# Substitutions in a nanobody designed against a SnoaL-like domain

The target is a SnoaL-like domain-containing protein from Alphaproteobacteria.

Target sequence: MSKGDAQGIVDLFAPDGVIFDPVGSQERRGKELFDFFQGSFEAMGGFIEMRLEGEVRIAGDYGAAAFVARMTIDGQDMIVETLDVMKFDENGKIASTHNYWGATNVKAGRKPEKLA

Starting nanobody, numbered sequentially: QVQLVESGGGLVQPGGSLRLSCAASGINIRISQVGWYRQAPGKQRELVARSADGSPPIYADSVKGRFTISRDNDKSTVYLQMNSLKPEDTAVYYCNILYLNLATGRLKLSWGQGTQVTVSS

The predicted pose of the binder on its target:
């Protein structure tokens, strides 16, 4: 993902698509989606590496995937492990996504090759 | 607001022990990641120890076997037990807490003010 891709991500959502990121925070939709993703890129200094962990699991209109994200928070390199569950509409757009993660899913950088 | 107050630093002879405490307010440390860092004069701040529930603590190689991070979630307090202290351990020690701000959905990292540890004969 390149810097400034907030609109590209928003375009993956259905018109009334909603995100819970993380689960337990308020839902975001519409204009809030763009602001949320733009803010996320800015908070991470514009440098995010996302990698799929394992395979995507599909059941009907739902897909579940685990991700490992690398980011810098307050000058510290970190890894966040997430589990994202998405529901798709009939056009293949994201109707909802529930992203499970929290502070205990954050790890300090591990091996240098995983941080590269 | 999250506030962190370290205590327990001081002057100690080589081979001695100290226990640092970090009292946290405004946060549930059970669902947070806690850590200790140190900064010696003229050096960059470095990780000493980090802990999150559900994972073994991580220690810098230079302190493994000598330092132990622990916590008391009910008292919202993080500890660093430092044994077999060496002159190289002289530094200002900082605690920090990584927590999730549910209102913003963002991770936040809060730091204490630091406590001086001096190891000298």
């Amino acid at each position: 993902m390149s810097k400034g891709d907030a609109q590209g991500i928003v375009d993956l959502f259905a018109p009334d698509g909603v995100i819970f990121d993380p689960v337990g925070s308020q839902e975001r939709r519409g204009k809030e989606l763009f602001d949320f993703f733009q803010g996320s890129f800015e908070a991470m200094g514009g440098f995010i590496e996302m990698r799929l962990e394992g395979e995507v699991r599909i059941a009907g209109d739902y897909g579940a995937a685990a991700f490992v994200a690398r980011m810098t928070i307050d000058g510290q390199d970190m890894i966040v492990e997430t589990l994202d569950v998405m529901k798709f509409d009939e056009n293949g757009k994201i109707a909802s996504t529930h992203n499970y993660w929290g502070a205990t899913n954050v790890k300090a950088g591990r091996k240098p090759e995983k941080l590269a | 607001q999250v506030q962190l107050v370290e205590s327990g630093g001081g002057l100690v002879q080589p081979g001695g022990s100290l226990r640092l405490s970090c009292a946290a307010s405004g946060i549930n440390i059970r669902i947070s990641q806690v850590g200790w860092y140190r900064q010696a004069p003229g050096k960059q701040r470095e990780l000493v120890a980090r802990s999150a529930d559900g994972s073994p603590p991580i220690y810098a190689d230079s302190v493994k076997g000598r330092f132990t991070i622990s916590r008391d979630n009910d008292k919202s307090t993080v500890y660093l037990q430092m044994n077999s202290l060496k002159p190289e351990d002289t530094a200002v020690y900082y605690c920090n807490i990584l927590y999730l701000n549910l209102a913003t959905g963002r991770l936040k990292l809060s730091w204490g003010q630091g406590t001086q540890v001096t190891v000298s004969s």

All structures and binding outcomes are computed predictions, not measurements.

## Candidate 1: Q33→P + L109→R

Q33→P + L109→R is predicted to lower affinity relative to the starting design, which serves as the reference until a candidate improves on it. Neither binder is placed reliably on the target, so contacts cannot explain the effect of these CDR1 and CDR3 substitutions.

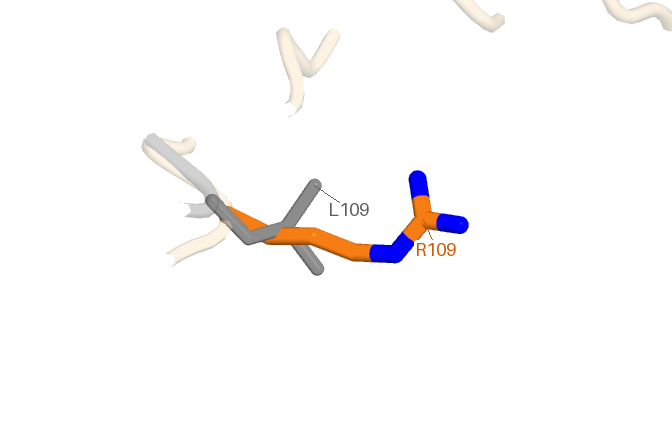
L109→R, with the old side chain gray and the new one orange; target residues, blue in close-ups, are too distant to appear. Here and below, any dashes link polar atoms that lie close in one sampled model; the discussion ignores those that don't recur across predictions.

## Candidate 2: Q33→L + A103→Y

With Q33→L + A103→Y in place, the nanobody is expected to bind less well. CDR1 loses an amide and CDR3 gains an aromatic ring, but the binding geometry remains uncertain, and the cost cannot be assigned to either.

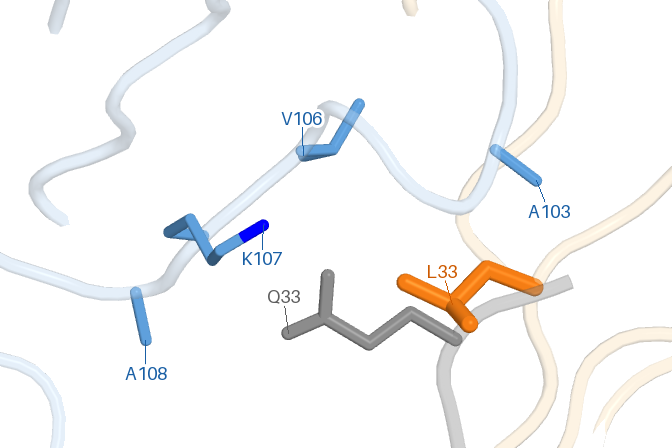
Q33→L beside target A103, V106, K107 and A108.

## Candidate 3: G105→S + R106→Y

For G105→S + R106→Y, the computed verdict is an impaired binder. CDR3 gives up a flexible glycine and a positive charge, again without a dependable complex to interpret. The starting design remains the reference.

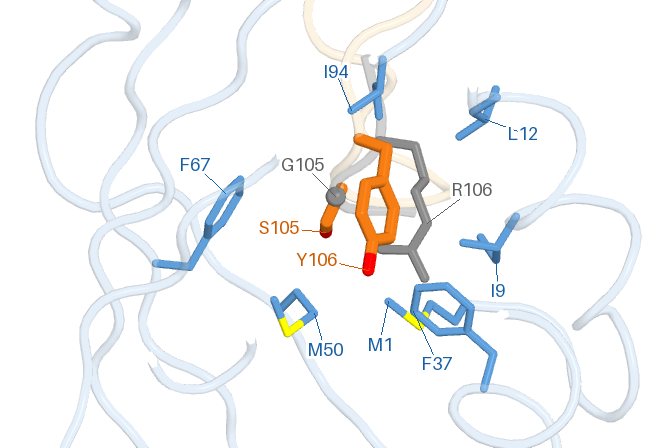
G105→S + R106→Y, with target residues including F37, M50 and F67.

## Candidate 4: R50→D + I58→F

R50→D + I58→F is predicted to help binding. A credible complex now emerges, in which both CDR2 residues meet target loop residue R110: D50 forms a salt bridge with it and F58 lies against it. The original R50 may have repelled this arginine, whereas a carboxylate complements its charge and an aromatic ring offers a broad packing surface. Both substitutions enter the reference, their separate contributions unresolved.

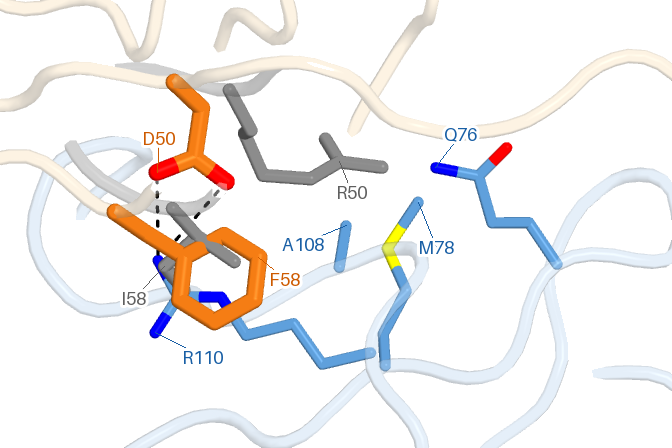
R50→D + I58→F with target Q76, M78, A108 and R110.

## Candidate 5: A52→Q + F58→R

In silico, A52→Q + F58→R should lower affinity sharply. In the reference CDR2, A52 rests on target T104 and F58 on target R110; the candidate has no well-defined placement. Glutamine may be too long for the alanine site, and R58 would bring like charges together.

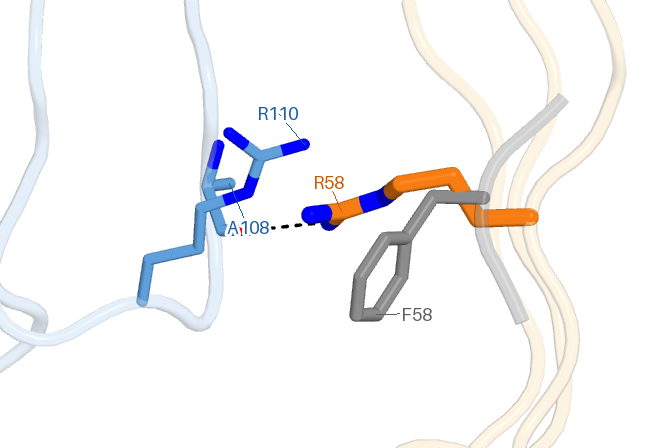
F58→R with target A108 and R110.

## Candidate 6: S55→N + L100→V

With S55→N + L100→V, binding is expected to increase over the reference. In CDR2, S55 has no consistent partner, whereas the longer N55 hydrogen-bonds to the backbone of target T104. In CDR3, V100 keeps leucine's contacts with target P22 and W101 and adds G102 and A103, suggesting that a shorter side chain lets this target loop sit closer.

Binder L102 also gains contact with target S25, while binder L107 leaves target A103. Both substitutions are carried forward.

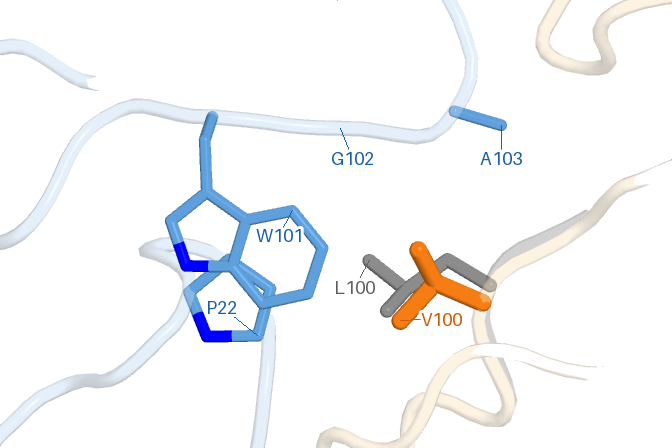
L100→V with target P22, W101, G102 and A103.

## Candidate 7: F58→V + L107→G

F58→V + L107→G is modelled as strongly affinity-lowering. It removes the ring that covers target R110 and the CDR3 side chain that meets target W101 and V106, and the complex becomes uncertain. Lost packing at either site could be responsible.

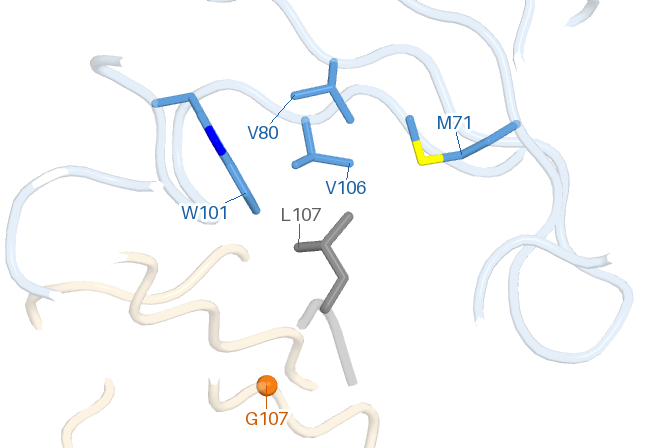
L107→G with target M71, V80, W101 and V106.

## Candidate 8: L98→D + V100→T

With L98→D + V100→T in place, predicted binding is much worse. In the reference CDR3, L98 touches target M78 and V106, and V100 sits against target P22 and W101 through A103. The candidate no longer docks convincingly, plausibly because a carboxylate and a hydroxyl must shed water to occupy this largely nonpolar surface.

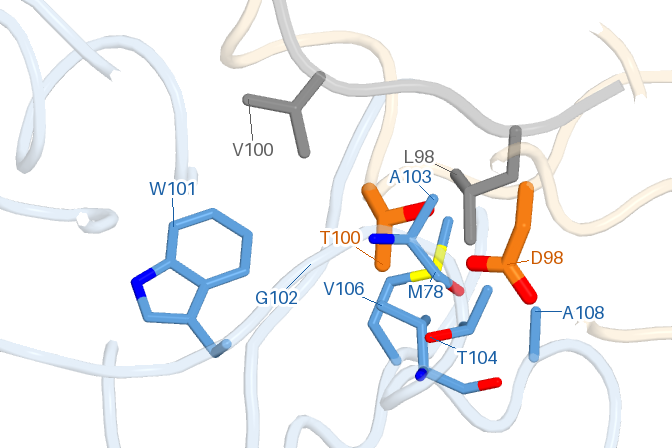
L98→D + V100→T, with target residues including M78, W101, A103 and V106.

## Candidate 9: D50→R + L102→G

The prediction for D50→R + L102→G is a severely impaired binder. Arginine reverses the charge that pairs with target R110, and glycine removes the CDR3 side chain lying on target S25. No reliable arrangement remains. Repulsion is a reasonable explanation, although a looser CDR3 may contribute.

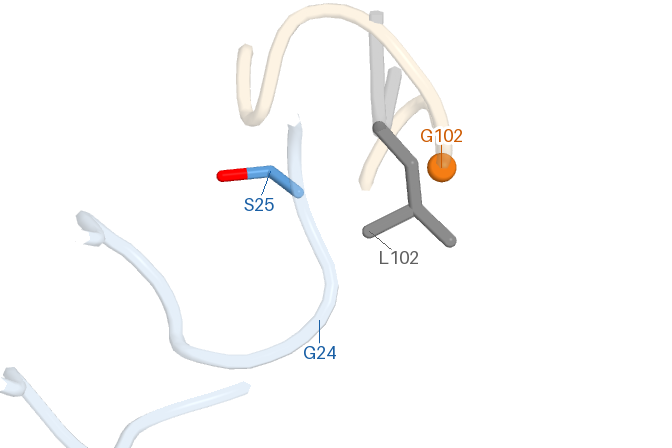
L102→G with target G24 and S25.

## Candidate 10: Q33→M + L109→N

Q33→M + L109→N is computed to be roughly binding-neutral. Position 33 exchanges a hydrogen bond to the target V106 backbone for packing against T104. Position 109 does the reverse, trading packing against target Q76 and M78 for a hydrogen bond to Q76. Binder L107 regains target A103, but binder N55 loses its hydrogen bond. The gains and losses may cancel, and the reference is unchanged.

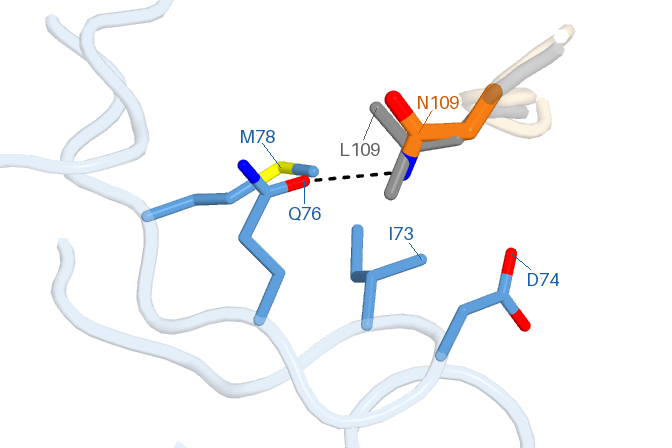
L109→N with target I73, D74, Q76 and M78.

## Candidate 11: G105→L + R106→S

In silico, G105→L + R106→S should reduce affinity greatly. Reference G105 skims target D21, P22, S25 and W101, while R106 lies against target helix residue G39 and hydrogen-bonds to its backbone. The candidate cannot be positioned with confidence. Leucine may lack room, and serine is probably too short to reach the helix.

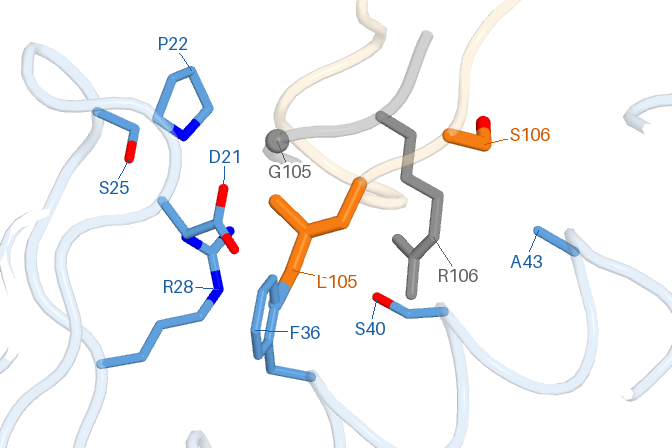
G105→L + R106→S, with target residues including D21, P22, F36 and S40.

## Candidate 12: Q33→L + L107→I

Once Q33→L + L107→I is introduced, binding is expected to increase. I107 keeps leucine's contact with target W101 and exchanges V106 for the strand residues I73 and M78, so branching nearer the backbone may fit this hydrophobic patch better. L33 gives up glutamine's hydrogen bond and only grazes target A103 and V106, and binder L102 loses its packing against target S25.

The pair joins the reference. Q33→L also appears in the unfavorable candidate 2, but with a different partner and background, so its own effect is unknown.

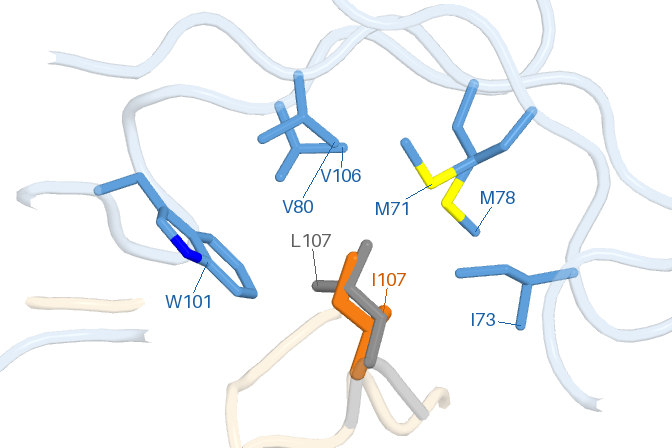
L107→I with target M71, I73, M78, V80, W101 and V106.

## Candidate 13: D53→E + L98→I

D53→E + L98→I is predicted to be affinity-enhancing. Either acid at CDR2 position 53 makes only marginal contact with target T104. I98 retains target M78 but drops leucine's contacts with A103 and V106, while binder L33 now settles onto target V106. The two aliphatic side chains may share this surface better, though the contacts do not clearly explain the gain. This candidate becomes the reference.

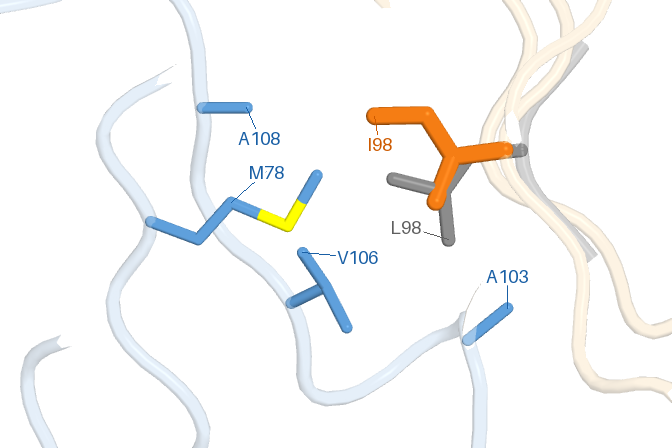
L98→I with target M78, A103, V106 and A108.

## Candidate 14: V100→L + R106→G

Carrying V100→L + R106→G, the nanobody is expected to bind less well. L100 keeps target W101 and G102 but loses P22 and A103, consistent with the preference for valine suggested by candidate 6. Glycine also removes arginine's packing against target G39 and S40 and its hydrogen bond to S40, so either substitution could account for the decline.

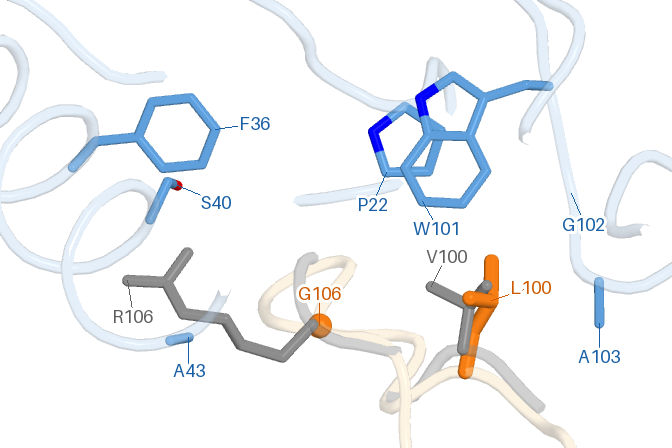
V100→L + R106→G, with target residues including P22, S40, W101 and A103.

## Candidate 15: L33→N + F58→I

For L33→N + F58→I, the computed verdict is a greatly impaired binder. N33 replaces packing against target V106 with a hydrogen bond to its backbone, and I58 meets target K107 instead of R110. Binder I98 picks up target V106, but the D50 salt bridge disappears, and framework residues Y37 and L47 both leave target G109. The F58 ring may therefore help hold this whole edge of the interface together.

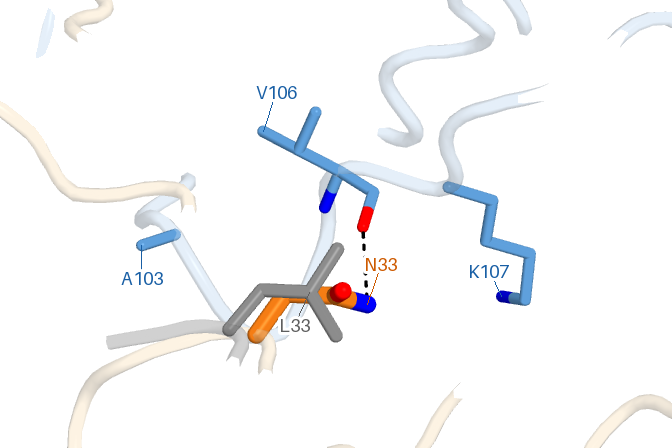
L33→N with target A103, V106 and K107.

## Candidate 16: R30→W + G105→N

R30→W + G105→N is predicted to hinder binding severely. Both original residues make only glancing contact, whereas W30 in CDR1 rests on target A103 and N105 on target P22. Binder V100, however, loses P22. As in candidate 11, a side chain at position 105 may disturb the fit of CDR3, although the bulky tryptophan could also be at fault.

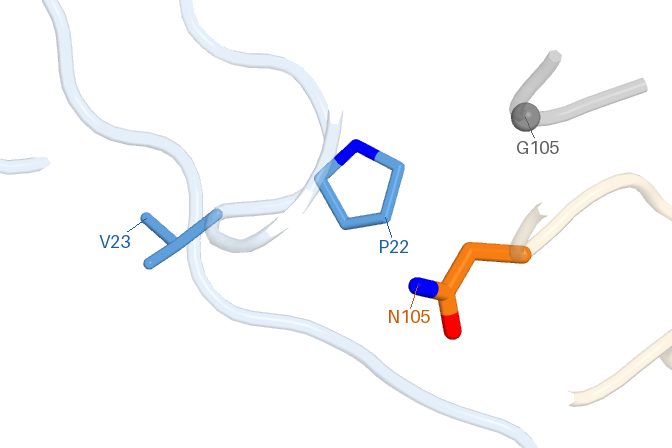
G105→N with target P22 and V23.

## Candidate 17: R30→D + A52→P

In silico, R30→D + A52→P should weaken affinity substantially. Target T104, brushed by R30 and packed against by A52, has no lasting contact with either replacement, and binder I98 loses target M78. Proline may distort CDR2 and shift the binder, but its effect cannot be separated from the charge reversal at position 30.

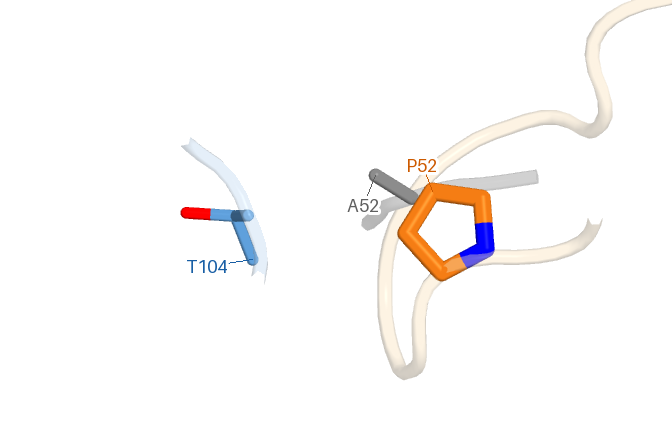
A52→P with target T104.

## Candidate 18: D50→R + I107→L

With D50→R + I107→L, binding is expected to fall far below the reference. The salt bridge to target R110 is lost, and R50 instead lies against target A108 and hydrogen-bonds to its backbone. L107 keeps target I73 and W101 but exchanges M78 for V106.

Binder R106 gains a hydrogen bond to the target G39 backbone, while binder Y37 and N55 lose target G109 and T104, respectively. Together with candidates 4 and 9, this supports an acid at position 50, although none changes that position alone.

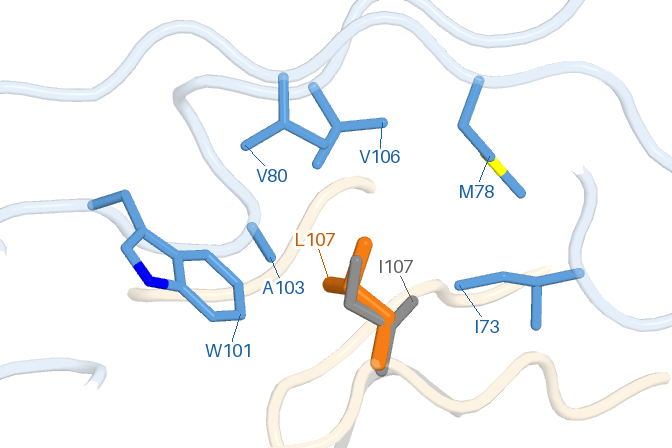
I107→L with target I73, M78, V80, W101, A103 and V106.

## Candidate 19: L33→I + Y99→F

L33→I + Y99→F is modelled as strongly affinity-lowering. I33 adds target A103 and T104 to leucine's contact with V106, and CDR3 position 99 stays at the fringe of target A103 with or without its hydroxyl. Framework Y37 loses target G109, but these modest changes do not readily explain so large a decline.

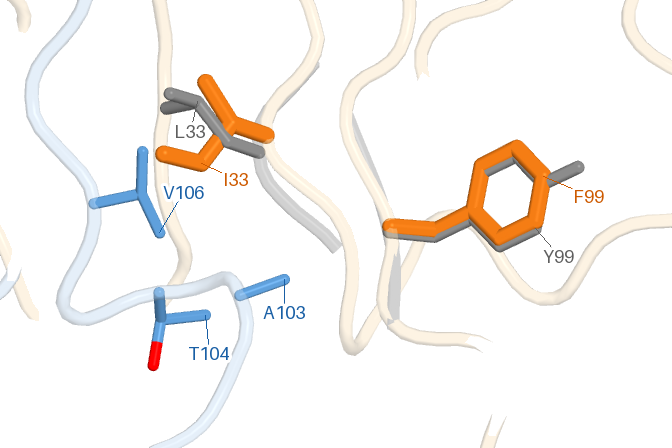
L33→I + Y99→F with target A103, T104 and V106.

## Final design and target preferences

The best design is candidate 13, which carries Q33→L + R50→D + D53→E + S55→N + I58→F + L98→I + L100→V + L107→I. It is predicted to bind far better than the starting nanobody, with moderate confidence in the modelled interface.

Final sequence: QVQLVESGGGLVQPGGSLRLSCAASGINIRISLVGWYRQAPGKQRELVADSAEGNPPFYADSVKGRFTISRDNDKSTVYLQMNSLKPEDTAVYYCNIIYVNLATGRIKLSWGQGTQVTVSS

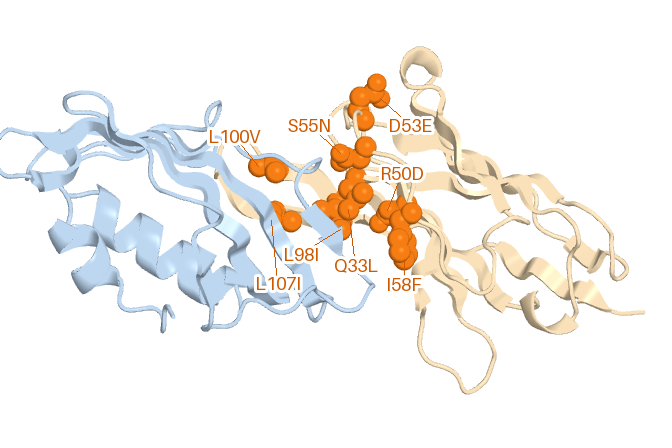
The final complex, with the target pale blue, the binder pale orange and side chains that differ from the start as orange spheres.

Because substitutions come in pairs, preferences at single positions are inferences. Around target R110, the predictions favor an acid at binder position 50 and an aromatic ring at 58, with framework Y37 and L47 against neighboring target G109. At target T104, they favor a small A52 for packing and N55 for a hydrogen bond to the backbone.

On the target's hydrophobic surface, they favor aliphatic side chains of particular shapes: V100 against target P22 and W101 through A103, I107 against target I73, M78 and W101, I98 against target M78, and L33 against target V106. The favored CDR3 also keeps glycine at 105, a long R106 reaching target G39 and S40, and a backbone-to-backbone hydrogen bond from L102 to target Q26. Binder L109 covers target I73, D74, Q76 and M78, although asparagine is tolerated there alongside Q33→M.

The predictions disfavor positive charge facing target R110, polar residues at binder positions 98 and 100, enlargement of A52 or G105, and truncation of the side chains at 58, 106 or 107. Additional local contacts do not by themselves signal better predicted binding, particularly when those with target G109 or R110 are lost.